User: Which surface of the target does this nanobody cover? The target is UPF0102 protein AB57_1130 from Acinetobacter baumannii.

Target sequence: MLVAQQLGQWAEQTALKLLKEQNYEWVASNYHSRRGEVDLIVKRGNELIFVEVKARGQGNYGQACEMVTLSKQKKIIKTAMRFLQRYPSYQDFYCRFDVICFDFPQKIAKTVQQDFSKFHYDLQWIENAFTLD

Starting nanobody: QVQLVESGGGLVQPGGSLRLSCAASGITSSFRSAGWYRQAPGKQRELVARSFRGGYTLYADSVKGRFTISRDNDKSTVYLQMNSLKPEDTAVYYCNIVIPKGSPPDREVSWGQGTQVTVSS

Predicted structure:
């Protein structure tokens, strides 16, 4: 549990750094609605991106992020719509939904000091994993 | 260039209905999104309703259940059906459309000139 929470927090922070390197600006983290949540919200120009961040260990090396299920897509979209209602200035932005996934091929043990950036991992950034279309 | 023609505003008694229309001409692609906003004197422009592709809509809480946005992509037109009108709905109503301009996120945003809706006994 604690290691999984640490990995998730690292993945979210690392994903935000990657997005900032691409000139995206932070808007929100862990945005919740009654219907679901969004891990990161970032912007660049007229583009607003709702990002799902995943991190996986257990030696499943190279396995791509799965497509988000239709049920999960609907929950994320409903949360995004609540965000747009609350923040009107984004209502004419191009909205897209991305997935950023970190796959660790090795098992991550709790008994080792955890600097996940020193582990070998694969990064997959799936732009437009789904849209409002 | 893109031109918007709004219609359907006017004077109506409380509890009445109006249907606003906004027809776009000079476009070569379907709307990315389209919506209605309103501005009462001395107030900021606020969302009324917005339609996105895929059937997703936003409504202001104050109009939910009374107003319905719809669109006809073949006619490049967006509609606002307003039922159970209240004096608080009195405002200038503006159509807003967003269409693609080349590659995302590039877009063209157009506003109508506004149509007055007055709800008064």
């Amino acid at each position: 549990m604690l290691v999984a929470q640490q990995l998730g927090q690292w993945a979210e922070q690392t994903a935000l750094k990657l997005l900032k390197e691409q000139n995206y600006e932070w808007v929100a983290s862990n945005y919740h609605s009654r219907r679901g949540e969004v891990d990161l919200i970032v912007k660049r120009g007229n583009e607003l991106i709702f990002v799902e961040v995943k991190a996986r260990g257990q030696g499943n090396y190279g396995q791509a992020c799965e497509m988000v299920t239709l049920s999960k897509q609907k929950k994320i979209i409903k949360t995004a719509m609540r965000f747009l209602q609350r923040y009107p200035s984004y209502q004419d932005f191009y909205c897209r939904f991305d997935v950023i996934c970190f796959d660790f091929p090795q098992k991550i043990a709790k008994t080792v000091q955890q600097d996940f950036s020193k582990f070998h991992y694969d990064l997959q950034w799936i732009e437009n994993a789904f849209t409002l279309d | 260039q893109v031109q918007l023609v709004e219609s359907g505003g006017g004077l109506v008694q409380p509890g009445g209905s109006l249907r606003l229309s906004c027809a776009a001409s000079g476009i070569t692609s379907s709307f990315r999104s389209a919506g209605w906003y309103r501005q009462a004197p001395g107030k900021q422009r606020e969302l009324v309703a917005r339609s996105f592709r895929g059937g997703y809509t936003l409504y202001a809480d104050s109009v939910k259940g009374r107003f319905t946005i719809s669109r006809d992509n073949d006619k490049s037109t967006v509609y606002l059906q307003m039922n159970s009108l209240k004096p608080e709905d009195t405002a200038v109503y503006y159509c807003n459309i967003v269409i693609p301009k080349g590659s995302p996120p590039d877009r063209e945003v157009s506003w109508g000139q506004g149509t007055q809706v007055t709800v008064s006994s």

Model: It covers a helical face bearing I77, M81, L84 and Q85, the stretch from Q91 to Y94, the N46 and E47 pair, and the terminal L132 and D133. Numbering runs sequentially along each chain, without an antibody scheme. All structures and effects here come from computation, not experiment.

User: Do G54A and P105G together leave binding intact?

Model: Yes, and they are predicted to improve it. In CDR2, G54 only grazes target L132 and D133, whereas alanine rests against L132 and forms a backbone hydrogen bond with it. In CDR3, P105 lies against target N46, E47 and Y94; glycine trades that packing for backbone hydrogen bonds to N46 and E47. Either replacement could be responsible, and both enter the parent sequence, the best design so far.

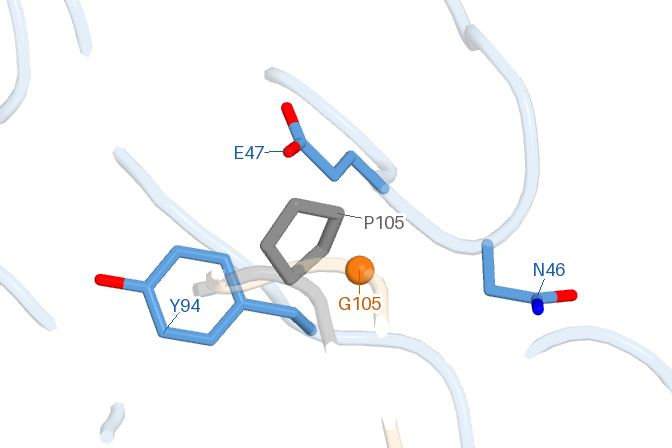
P105G beside target N46, E47 and Y94, with the old side chain gray, the new one orange and target residues blue. Throughout, dashed lines are the polar contacts of just the one model drawn; a bond that most other predictions lack is treated as absent in the text.

User: Would the F52Y, L58I mutant be a stronger or a weaker candidate?

Model: Stronger, the prediction suggests. CDR2's F52 touches target M81, L84 and L132. Tyrosine keeps L84, and its hydroxyl allows a hydrogen bond to the target's Q91 backbone. I58 retains leucine's contacts with target M81, L84 and Q85 and adds Q91. Both plausibly suit a greasy patch with a polar rim, and both are kept.

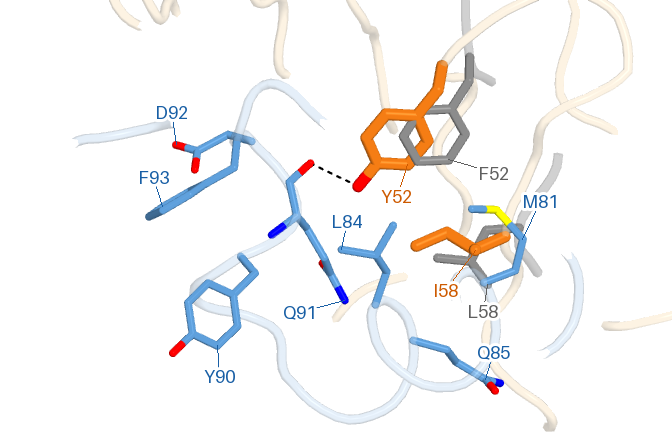
F52Y and L58I with target M81, L84, Q85 and Q91.

User: Rate R50T: helps, hurts, or neutral?

Model: It hurts badly in the prediction, leaving no reliable bound arrangement. R50 in CDR2 lies along target Q91 and hydrogen bonds to its backbone. Threonine is probably too short to do either, so R50 stays.

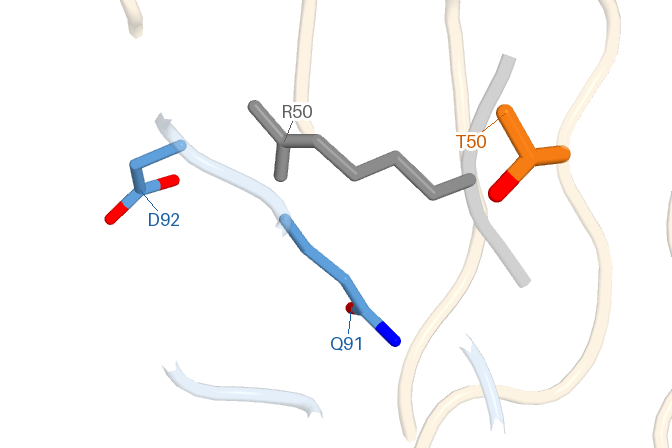
R50T near target Q91 and D92.

User: Which direction does binding move with Y52W and G105Y?

Model: Downward, as modelled. W52 covers target M81, L84 and L132 but lacks tyrosine's bond to the Q91 backbone. Y105 gives up glycine's backbone bond to target N46, instead touching E47 and Y94 and hydrogen bonding to R96. The added bulk may not repay the lost bonds, and neither replacement is kept.

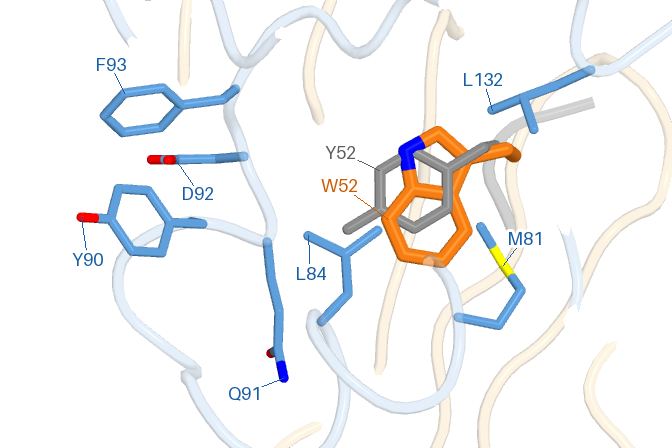
Y52W among target M81, L84, Q91 and L132.

User: Predict the consequence of R50Y with Y56M for target engagement.

Model: Probably much weaker engagement, with no dependable placement of the nanobody. The mutant removes both the arginine that bonds to target Q91 and the CDR2 ring resting on target I77 and L132. Losing R50 might suffice, given R50T, so methionine's own effect is unknown. The parent sequence stands.

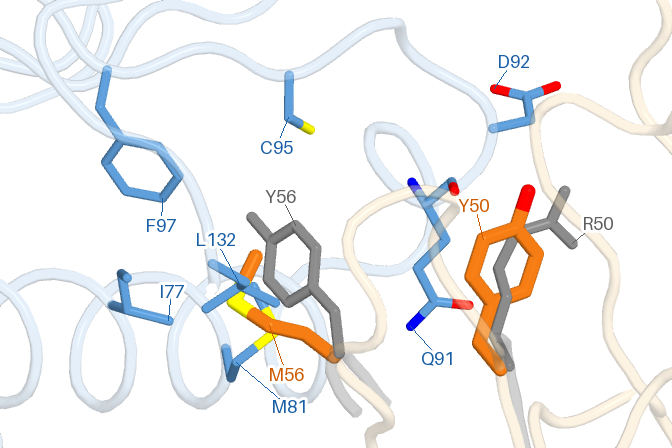
R50Y and Y56M laid onto the parent's pose, near target I77, M81, Q91 and L132.

User: True or false: I58L with G105E makes the nanobody a weaker binder.

Model: True, it is predicted to become weaker. Leucine keeps target M81, L84 and Q91 but loses isoleucine's contact with Q85. E105 drops the backbone bond to target N46 and sets a negative charge beside target E47, which likely repels it. The binder's D61 also loses a salt bridge to target R82. Both replacements are discarded.

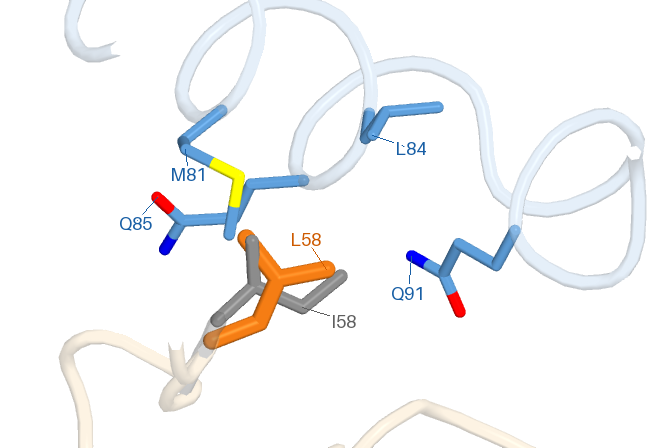
I58L against target M81, L84, Q85 and Q91.

User: Does S33N with Y52M leave binding intact?

Model: No, it is expected to impair binding severely, and no credible complex emerges. S33 in CDR1 only brushes target Q91, while Y52 contacts L84 and bonds to the Q91 backbone. Methionine has neither ring nor hydroxyl, a plausible cause, though asparagine may contribute. Neither is adopted.

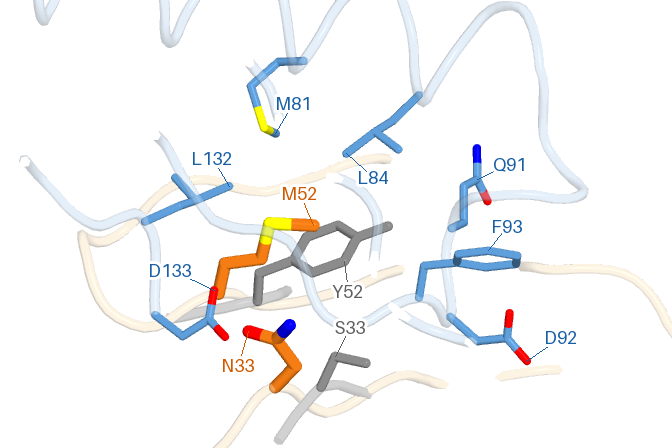
S33N and Y52M near target M81, L84, Q91 and D92.

User: Is the P104N, R107N mutant a stronger or a weaker candidate?

Model: Far weaker, it seems, as the prediction finds no convincing pose. In the parent's CDR3, P104 sits on target Y94, and R107 touches N46 and forms a salt bridge with D92. Two short polar side chains may lose both the loop's shape and its reach. The parent sequence is unchanged.

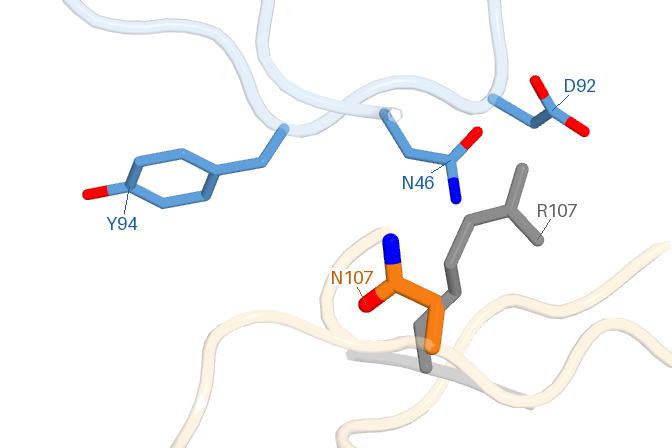
R107N laid onto the parent's pose, beside target N46, D92 and Y94.

User: How does G105P with R107Q rate: helps, hurts, or neutral?

Model: It helps, by the prediction. Proline keeps glycine's backbone bond to target N46 and adds packing against E47 and Y94. Q107 exchanges arginine's salt bridge with target D92 for a hydrogen bond to that residue's backbone, and also leans on Y94. Elsewhere, binder R53 gains a salt bridge to target D133. The credit cannot be divided, but the pair evidently manages without a positive charge at 107, and both join the parent sequence.

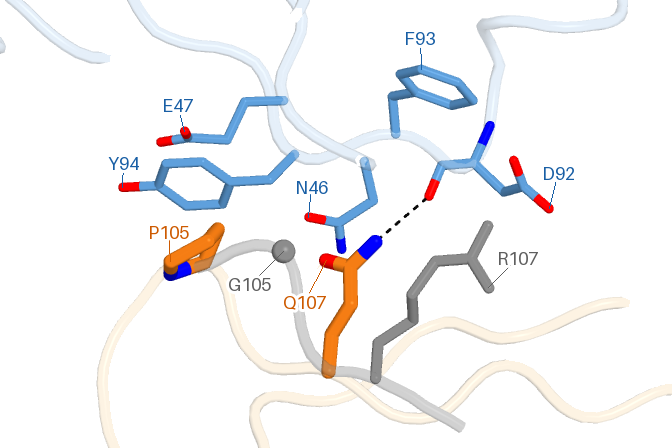
G105P and R107Q with target N46, E47, D92 and Y94.

User: Which way does binding move with P105D?

Model: Sharply downward in the model. Aspartate preserves the backbone bond to target N46, but loses proline's contact with Y94 and brings a like charge close to E47. Repulsion is a reasonable inference, consistent with the earlier glutamate mutant. Proline stays.

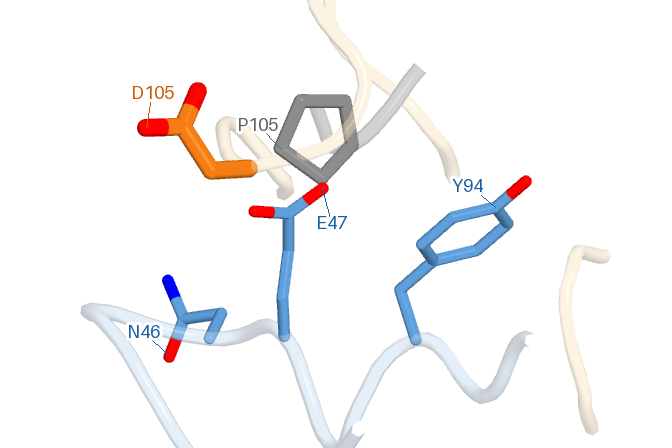
P105D beside target N46, E47 and Y94.

User: What does A54G do to target engagement?

Model: It probably strengthens engagement. By now A54 only skims target L132, and glycine skims L132 and D133. Binder Y52 loses its contact with L132, and R53 its salt bridge to D133, so the contacts do not explain the gain. G54 returns to the parent sequence.

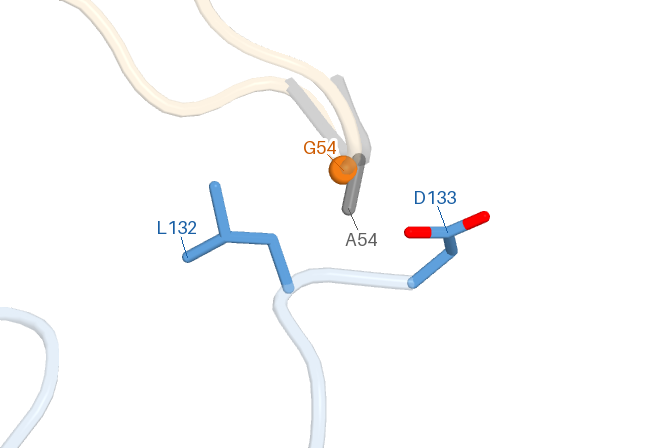
A54G near target L132 and D133.

User: True or false: Y52L with Y56L weakens binding.

Model: True, predicted binding is far weaker, with no trustworthy pose. The two tyrosines together cover target I77, M81, L84 and L132, and Y52 bonds to the Q91 backbone. Leucines remain hydrophobic, but presumably cannot match that breadth and cannot supply that bond. Both tyrosines are retained.

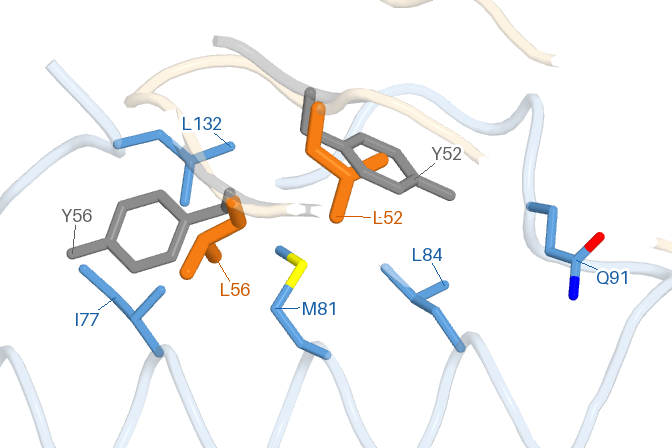
Y52L and Y56L laid onto the parent's pose, with target I77, M81, L84, Q91 and L132.

User: Does binding stay intact with P105K and Q107G?

Model: No, the pair is predicted to impair it. Lysine still touches target E47 and Y94 and forms a salt bridge with E47, but loses proline's backbone bond to N46. G107 makes no lasting contact, giving up glutamine's hold on target D92 and Y94. A complementary charge is not enough in this combination, and neither replacement is kept.

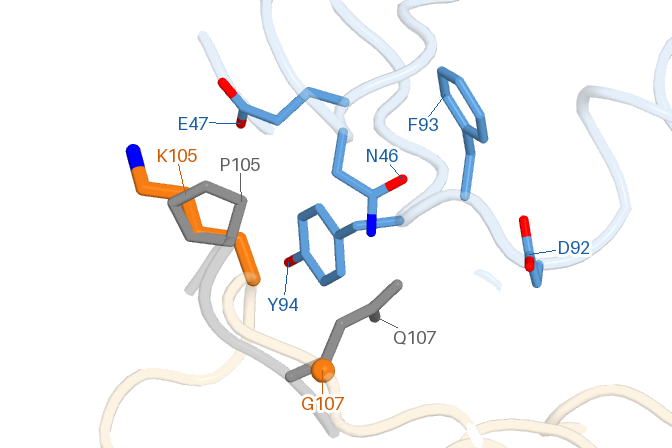
P105K and Q107G with target N46, E47, D92 and Y94.

User: Would G54T make a stronger or a weaker candidate?

Model: A much weaker one, according to the prediction. Where glycine hardly meets the target, threonine presses on L132 and D133 and hydrogen bonds to the L132 backbone. These extra contacts do not account for the decline. Since glycine also beats alanine, the loop may need a backbone shape that side chains disfavor. G54 remains.

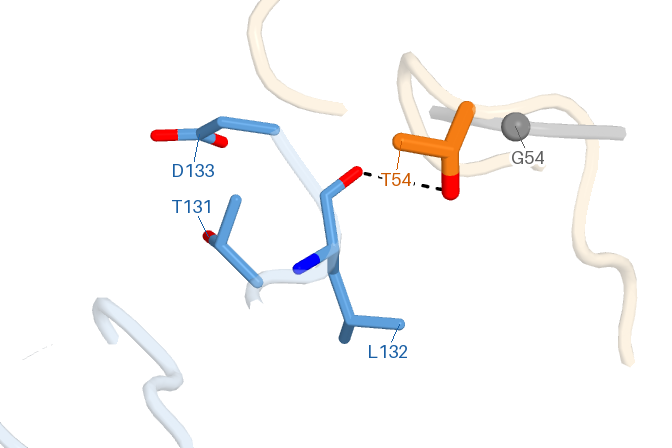
G54T beside target T131, L132 and D133.

User: Rate S33Y: helps, hurts, or neutral?

Model: It is computed to hurt. Serine scarcely reaches target Q91, while tyrosine extends to hydrogen bond with the backbone of F93 and C95. Binder R50 and R53 gain salt bridges, but Q107 loses its contact with target Y94. The large ring may disturb the neighboring fit, though the contacts give no clear reason. Serine stays.

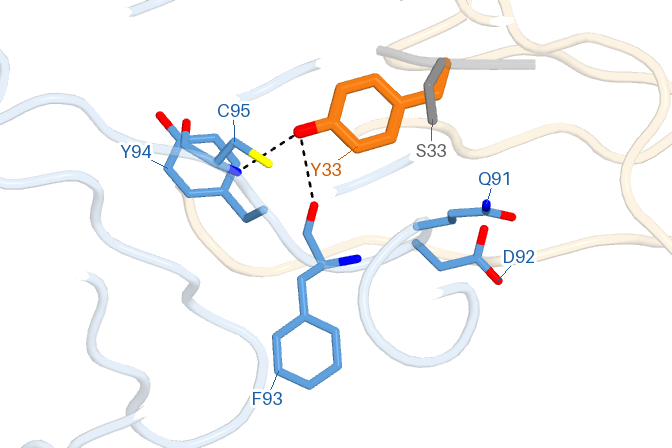
S33Y along target Q91 to C95.

User: In which direction do Y52F and P105G move binding?

Model: Steeply downward, as predicted. F52 keeps target M81 and L84 and adds L132, but has no hydroxyl for the Q91 backbone. G105 only grazes target N46, E47 and Y94, losing proline's packing and backbone bond. Both residues appeared in an earlier parent sequence, so their value seems to depend on their surroundings. Neither is kept.

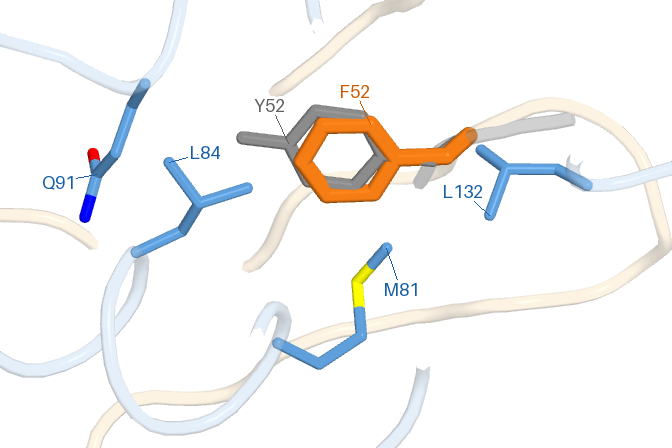
Y52F among target M81, L84, Q91 and L132.

User: Which design is best overall, and what does this target want from a binder?

Model: The best is the parent sequence reached with A54G. It differs from the start by F52Y, L58I and R107Q, and is predicted to bind far better, with a confidently modelled interface.

Final nanobody: QVQLVESGGGLVQPGGSLRLSCAASGITSSFRSAGWYRQAPGKQRELVARSYRGGYTIYADSVKGRFTISRDNDKSTVYLQMNSLKPEDTAVYYCNIVIPKGSPPDQEVSWGQGTQVTVSS

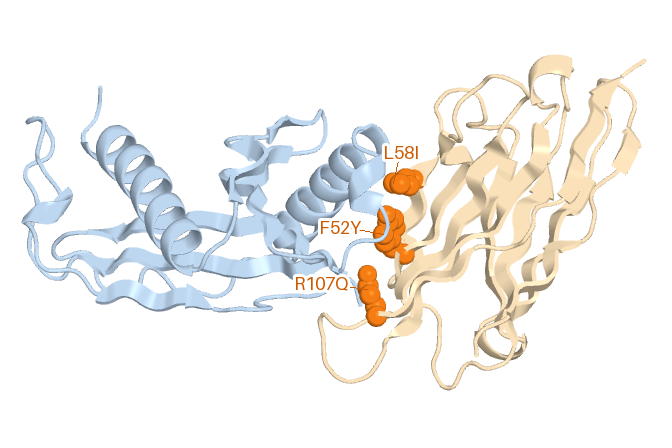
The final complex, with the target pale blue, the binder pale orange and side chains that differ from the start as orange spheres.

The predictions favor a CDR2 that covers the target's hydrophobic I77, M81, L84 and L132, using tyrosines at 52 and 56 and isoleucine at 58. They also favor hydrogen bonds to the target's Q91 backbone from a long arginine at 50 and the hydroxyl of Y52. Framework Y37 and D61 add bonds to target Q91 and Q85, though neither is varied here.

In CDR3, they favor prolines at 104 and 105 against target Y94, with a neutral glutamine at 107 reaching the D92 backbone. Support for several of these choices comes only from paired replacements.

They disfavor an acidic residue at 105 beside target E47, losing R50, and replacing Y52. Positions 33 and 54 do best small, as serine and glycine, even when larger side chains make more contacts.